Biochemist: Which surface does this nanobody cover on its target, a PadR family transcriptional regulator from Mogibacterium?

The target sequence is MKNDKLSGNTEMLVLNLLNEKDMYGYEIIATLRQRSENVFDLKTGTLYPLLHQLEKKKYLKAYEQEVGGKRRKYYSITALGRAFVKEKELQWKVYMKAVNQVIDGK

The starting nanobody is QVQLVESGGGLVQAGDSLRVSCAGSGFNFAYLVLGWFRQAPGKEREFVASIGLSGLTYYADSVRGRFTISRDNAESMMYLQMNSLKPEDTAVYYCAAAFPFFGEGAEEEGYAYWGQGTQVTVSS

Computed backbone of the complex, before any changes:
């Protein structure tokens, strides 16, 4: 991982989706793509290392569940993960406000 | 003028408690990640604690369970309550502030504004 700021933003987005419900990996990719109108199009090769890191940070946990005859690995946000998302959302809002004030010319 | 000013340092005995304070001016504290760092003689400055916009806190392992960081945005104050002080806690304590996206808790490089420091000395 060469750019921790970009990785941190992607972490926030993924965890935000999991704040709504537990999801499996493809569901995370599809939901992020749909919600962002294809701006965020994560590949599995990017997503699964990120999920592994979030699990190591204890922001989420994984479990397996059989749904429709298929075994899937689901991800569930933890209390620590929810606290992290809340902090990053507040930071983003402050940053966005500052940027918009400059762009809008005062 | 943007300023951070520490206070409350002093000489105490091992096992004592001490609270240091950081007063800010020229900021809206509600928009800042706030932190404490310390530097002992002959050593690099090291992270002690930080507190985010939501109140999310981080602590260095060496102080976890003994130190408590807090903030009062209305008064533009940040505090560090230091309990069970040890001689190795002897240092100059600096308060620091970061705008969002630049302060990642423990990383000194993200903090744009620094106080002048307050000396804490813990004798055995």

Structural biologist: Mainly one helix, from Ala83 to Tyr95, where hydrophobic side chains surround Glu87, Lys88 and Gln91. Numbering is sequential along each chain, not by an antibody scheme. All structures and binding outcomes here are a model's predictions, not measurements.

Biochemist: What happens to the nanobody with valine in place of both Gly52 and Leu53, and lysine in place of Leu56?

Structural biologist: All three sit in CDR2, beside the target's Glu87. Leu53 also packs against target Leu90 and Gln91, and Leu56 against target Ala83. The variant is far less likely to bind, by the model. No reliable pose emerges, perhaps because two hydrophobic contacts are disturbed together.

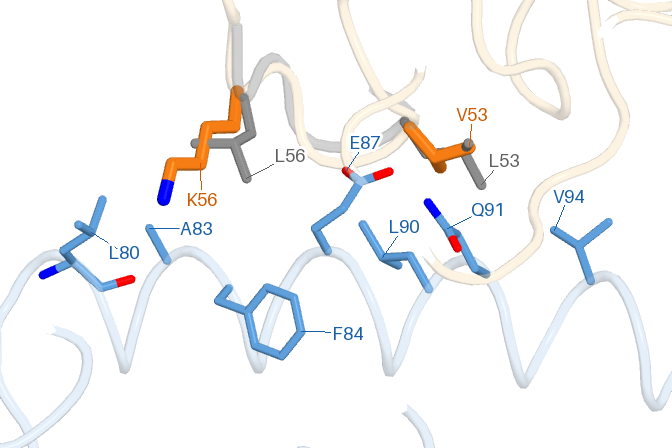
Valine in place of Leu53 and lysine in place of Leu56, overlaid on the earlier pose, with old side chains gray, new ones orange and target residues, including Glu87, blue. Each close-up shows one of several predicted models, with close polar atoms joined by dashes; some don't hold up in repeat predictions, and the text doesn't count them.

Biochemist: And isoleucine in place of Val33, phenylalanine in place of Leu53 and tyrosine in place of Phe101?

Structural biologist: Val33 in CDR1 grazes target Gln91, which Leu53 also touches, while Phe101 in CDR3 rests on target Trp92 and Tyr95. The modelled interaction gets much weaker. Without a dependable pose, no single mutation can be blamed.

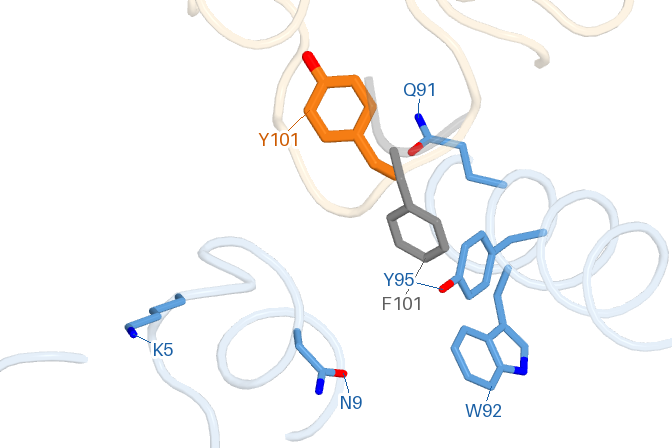
Tyrosine in place of Phe101, near target Trp92 and Tyr95.

Biochemist: What about tyrosine in place of Gly52, phenylalanine in place of Leu53 and glutamine in place of Tyr58?

Structural biologist: The first two adjoin target Glu87, and Tyr58 brushes target Tyr59 and Phe84. This comes out far behind in the prediction. Its placement is uncertain; two new rings may crowd CDR2.

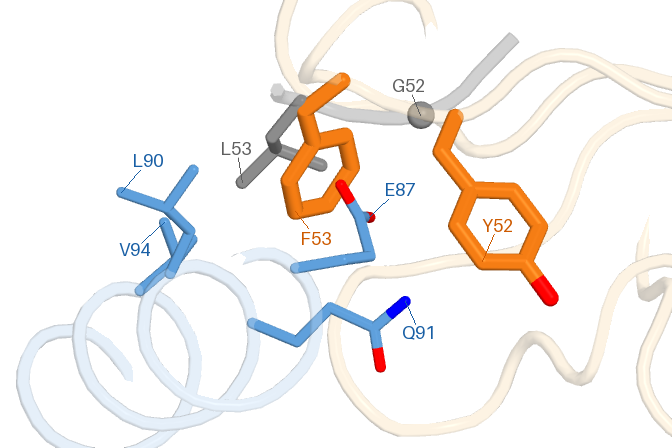
Phenylalanine in place of Leu53 and tyrosine in place of Gly52, near target Glu87 and Leu90.

Biochemist: Serine in place of Tyr31, tyrosine in place of Gly52 and tryptophan in place of Phe101?

Structural biologist: Tyr31 touches target Val94 and hydrogen-bonds to Lys97; Phe101 has a backbone bond to target Lys5. This is expected to be a weaker binder. Tyr52 fits against target Glu87, but both bonds disappear and Trp101 trades target Trp92 for Val94, which may explain the decline.

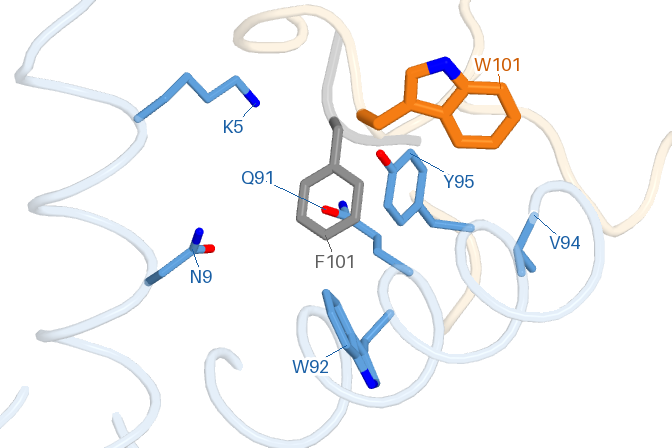
Tryptophan in place of Phe101, near target Val94 and Tyr95.

Biochemist: How about arginine in place of Tyr31, glutamine in place of Leu53 and phenylalanine in place of Ser54?

Structural biologist: The originals meet target Val94, Leu90 and Glu87, respectively. By the model, binding becomes much less likely. There is no convincing pose, plausibly because glutamine is polar and phenylalanine lacks serine's hydrogen-bonding hydroxyl.

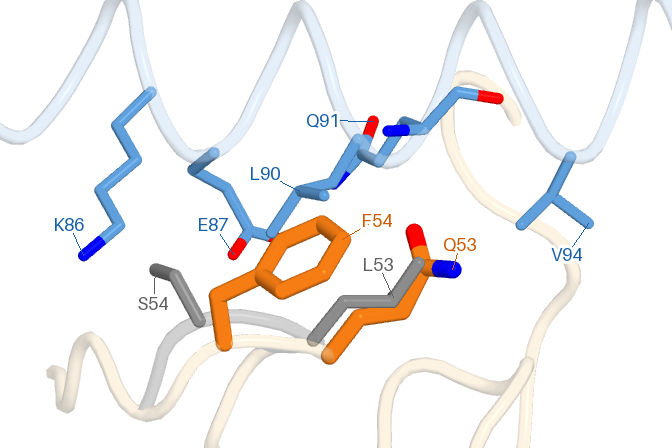
Glutamine in place of Leu53 and phenylalanine in place of Ser54, overlaid on the earlier pose near target Glu87 and Leu90.

Biochemist: And phenylalanine in place of both Gly52 and Leu56, with leucine in place of Phe101?

Structural biologist: Gly52 and Leu56 border target Glu87, and Phe101 meets the target's aromatic pair, Trp92 and Tyr95. The modelled interaction gets weaker. Phe56 reaches more target residues and Leu101 keeps that pair, so the contacts offer no clear explanation.

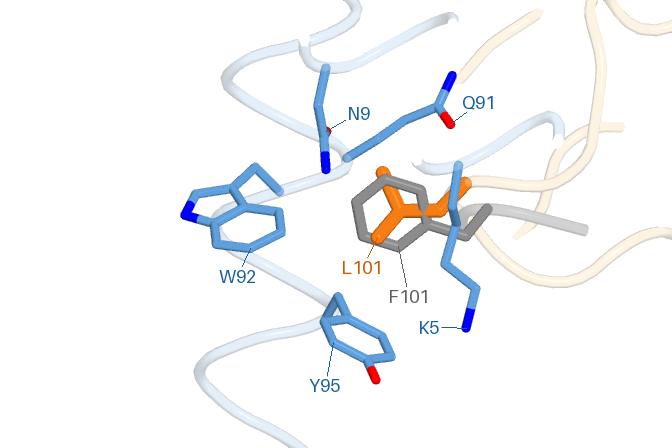
Leucine in place of Phe101, near target Gln91, Trp92 and Tyr95.

Biochemist: Leucine in place of Val33, lysine in place of Phe102 and aspartate in place of Glu104?

Structural biologist: Val33 and Phe102 only skim the target, whereas Glu104 forms a salt bridge with its Lys88. The prediction comes out about level. The shorter Asp104 loses the bridge, suggesting it contributes little.

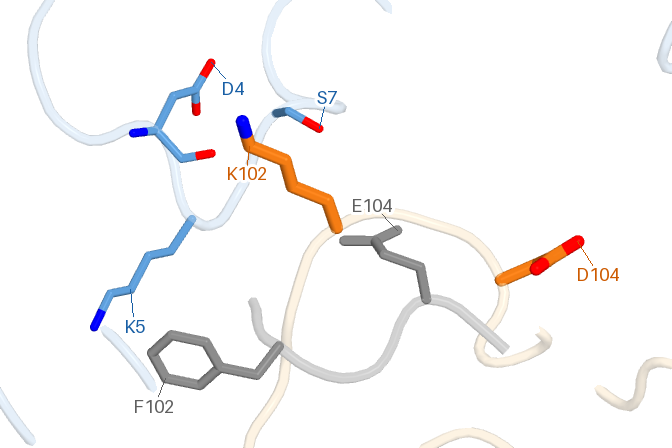
Lysine in place of Phe102 and aspartate in place of Glu104, near target Lys5, with the old binder overlaid on the new pose.

Biochemist: What of asparagine in place of Val33, arginine in place of Gly52 and lysine in place of Leu56?

Structural biologist: All three neighbour target Glu87, though only Leu56 packs against it. The expected result is a much weaker binder. No pose is trustworthy; bulk or lost hydrophobic packing may outweigh any attraction to the glutamate.

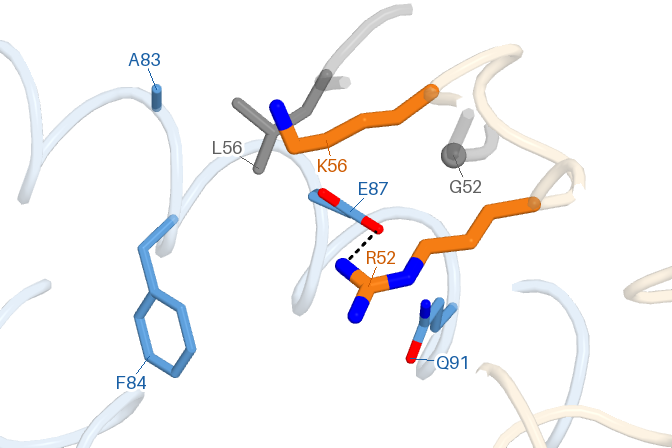
Lysine in place of Leu56 and arginine in place of Gly52, near target Ala83 and Glu87.

Biochemist: And leucine in place of Ser54, arginine in place of Tyr58 and tyrosine in place of Phe101?

Structural biologist: Ser54 bonds to target Glu87, Tyr58 is peripheral, and Phe101 covers the aromatic pair. Binding is about as likely, by the model. Leu54 loses the side-chain bond but reaches target Leu90, and Tyr101 hydrogen-bonds to target Asn9, so gains may offset losses.

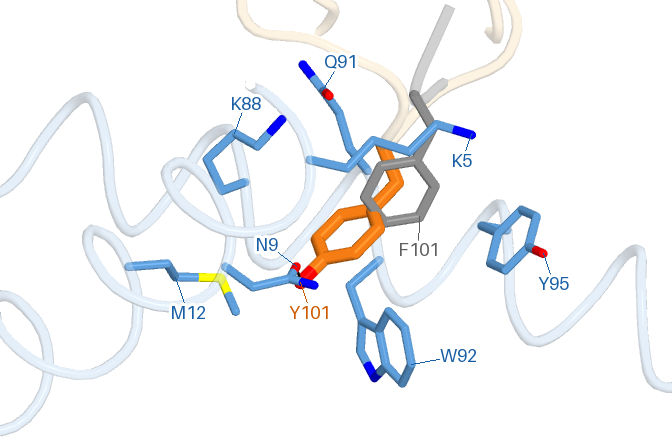
Tyrosine in place of Phe101, near target Asn9, Met12 and Trp92.

Biochemist: Phenylalanine in place of Leu53, glutamine in place of Gly55 and threonine in place of Leu56?

Structural biologist: The leucines lie on target Leu90 and Ala83, with Gly55 just reaching target Glu87. This falls far behind in the prediction. The pose is unresolved, as in every earlier variant replacing Leu53, which suggests that leucine's shape matters.

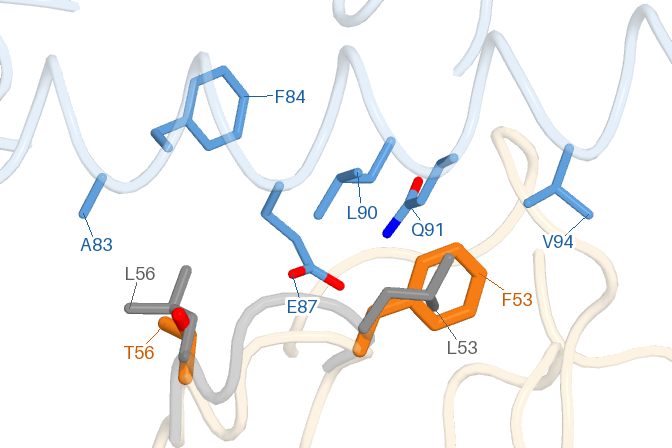
Phenylalanine in place of Leu53 and threonine in place of Leu56, near target Ala83 and Leu90.

Biochemist: What about asparagine in place of Tyr31, lysine in place of Gly52 and tyrosine in place of Leu53?

Structural biologist: These positions face target Val94, Glu87 and Leu90, respectively. The modelled interaction gets far weaker. No settled pose appears; a ring at 53 may again fit poorly.

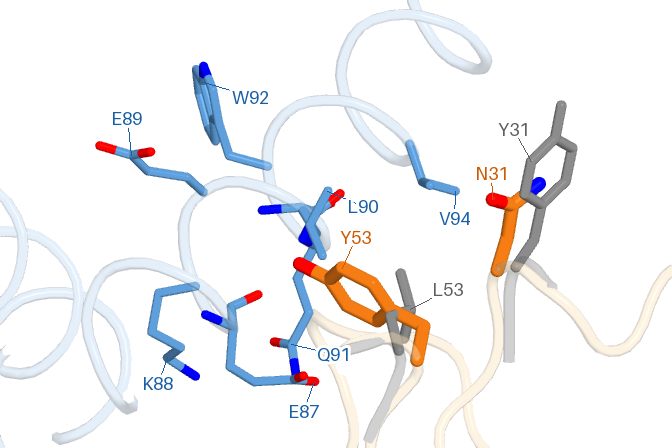
Tyrosine in place of Leu53 and asparagine in place of Tyr31, overlaid on the earlier pose near target Leu90 and Val94.

Biochemist: And leucine in place of Tyr31, phenylalanine in place of Leu56 and aspartate in place of Gly110?

Structural biologist: Tyr31 contacts target Val94 and Lys97, Leu56 contacts target Ala83 and Glu87, and Gly110 has no lasting partner. This comes out ahead in the prediction and replaces the start as the working design. Leu31 keeps target Val94, while Phe56 adds target Tyr59, Leu80 and Phe84. The backbones of nanobody residues 101 and 103 gain bonds to target Gln91 and Lys88. Covering that hydrophobic patch probably helps, although Phe56 also appears in an earlier variant predicted to be weaker.

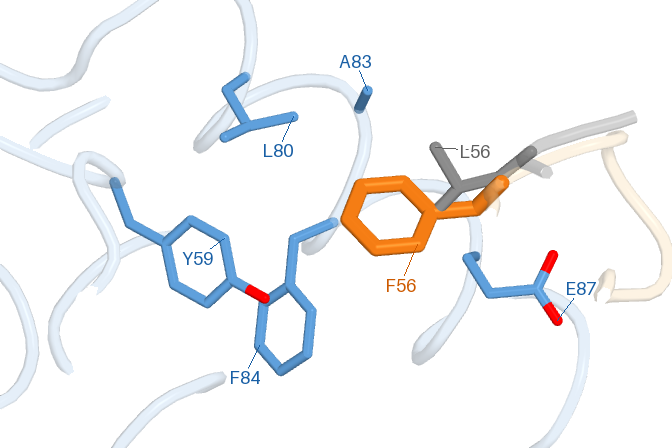
Phenylalanine in place of Leu56, near target Tyr59, Leu80 and Phe84.

Biochemist: Glycine in place of both Ala30 and Phe101, with proline in place of Glu108?

Structural biologist: Of these, only Phe101 steadily engages the target, now through its backbone bond to Gln91. The modelled interaction is essentially unchanged, so the working design stays. Gly101 merely grazes target Gln91 and Phe102 picks up target Asn9; the ring at 101 seems dispensable here.

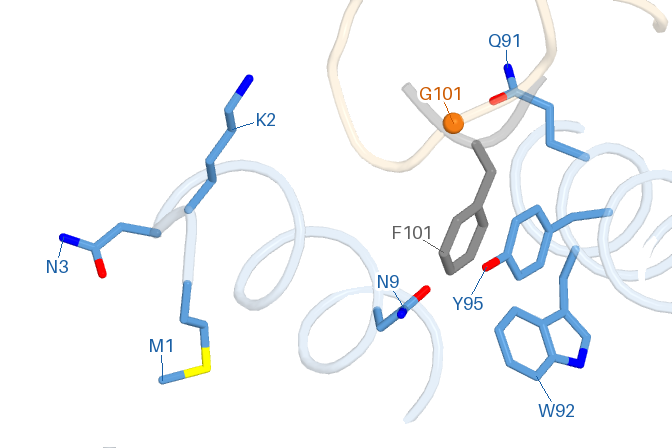
Glycine in place of Phe101, near target Asn9 and Gln91.

Biochemist: How about leucine in place of Phe56, threonine in place of Phe101 and tryptophan in place of Gly103?

Structural biologist: Phe56 covers the hydrophobic patch, and the others bond to target Gln91 and Lys88. This is less likely to bind, by the model. Leu56 loses target Tyr59 and Leu80, and Thr101 loses the backbone bond; either could contribute.

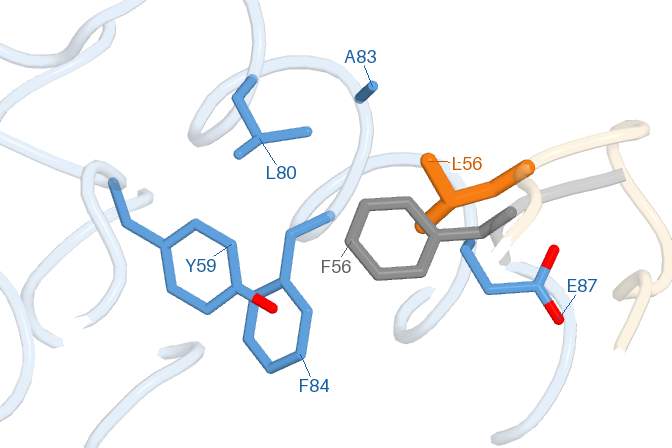
Leucine in place of Phe56, near target Tyr59, Leu80 and Phe84.

Biochemist: Threonine in place of Ser54, alanine in place of Pro100 and asparagine in place of Asp110?

Structural biologist: Ser54 bonds to target Glu87, Pro100 lies against target Gln91 and Val94, and Asp110 makes no stable contact. The prediction is roughly a tie. Thr54 keeps the bonds and adds target Leu90, perhaps balancing Ala100's loss of target Val94.

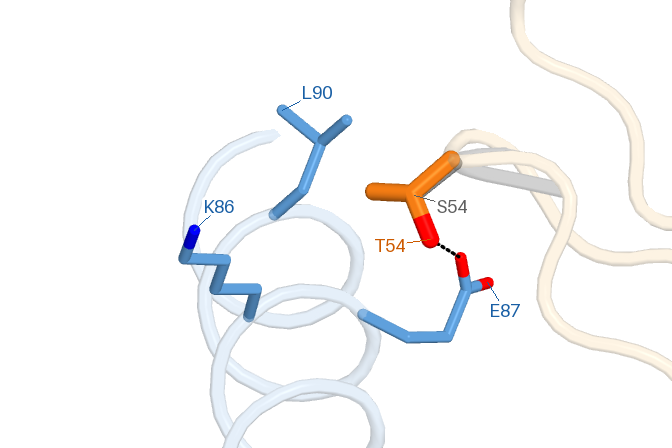
Threonine in place of Ser54, near target Glu87 and Leu90.

Biochemist: What of alanine in place of Leu31, tyrosine in place of Pro100 and glutamine in place of Gly103?

Structural biologist: Leu31 and Pro100 share target Val94, and Gly103 bonds to target Lys88. This is expected to bind about equally well. Those contacts fade, but Gln103 hydrogen-bonds to target Asp4 and Ser7, possibly compensating.

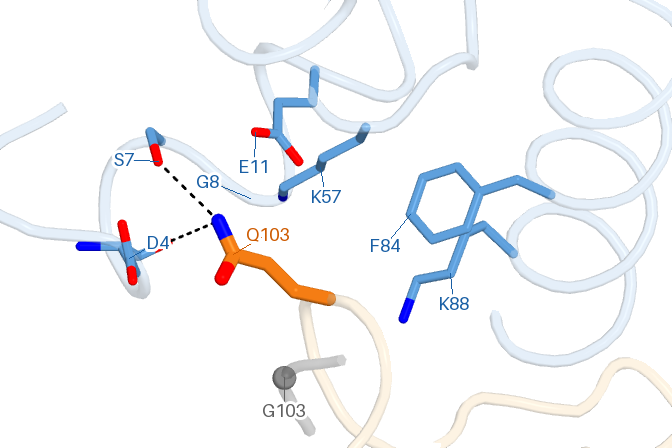
Glutamine in place of Gly103, near target Asp4 and Ser7, with the old binder overlaid on the new pose.

Biochemist: And isoleucine in place of Tyr58, glycine in place of Phe101 and methionine in place of Gly105?

Structural biologist: Tyr58 skims target Tyr59 and Phe84, Phe101 bonds to target Gln91, and Gly105 has no regular partner. The modelled interaction gets stronger, and all three mutations are kept. Gly101 retains the backbone bond, Met105 brushes target Glu87 and Gln91, Val33 settles against target Gln91, and Phe102 reaches target Tyr95. CDR3 may seat better, but Gly101 also occurs in a neutral variant, so its companions probably matter.

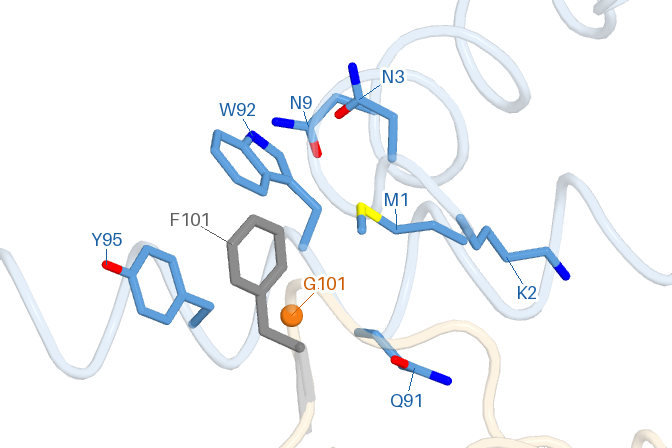
Glycine in place of Phe101, near target Gln91, Trp92 and Tyr95.

Biochemist: Which design is best overall?

Structural biologist: That one, carrying Leu31, Phe56, Ile58, Gly101, Met105 and Asp110. It comes out far ahead of the start in the prediction, with moderate confidence in its interface.

Its sequence is QVQLVESGGGLVQAGDSLRVSCAGSGFNFALLVLGWFRQAPGKEREFVASIGLSGFTIYADSVRGRFTISRDNAESMMYLQMNSLKPEDTAVYYCAAAFPGFGEMAEEEDYAYWGQGTQVTVSS

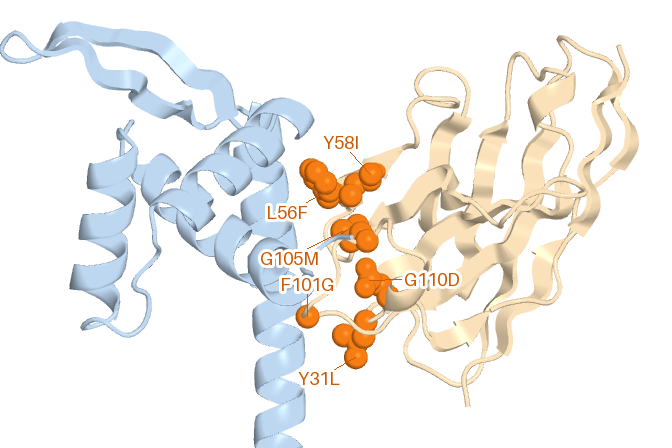
The final complex, with the target pale blue, the nanobody pale orange and side chains differing from the start as orange spheres.

Biochemist: So what does this target want from a binder?

Structural biologist: The predictions favor a CDR2 fitted around the target's Glu87. That means leucine at 53 against target Leu90, Gln91 and Val94, and phenylalanine at 56 over target Tyr59, Leu80, Ala83 and Phe84. Serine or threonine at 54 supplies a hydrogen bond, though leucine is tolerated. The nanobody's Leu31 and Pro100 give target Val94 hydrophobic cover. CDR3 is more forgiving, with backbone bonds from glycines at 101 and 103, and Phe102 on target Trp92 and Tyr95.

They disfavor replacing Leu53, enlarging Gly52, or putting lysine or threonine at 56. Because the mutations come in threes, each preference remains an inference.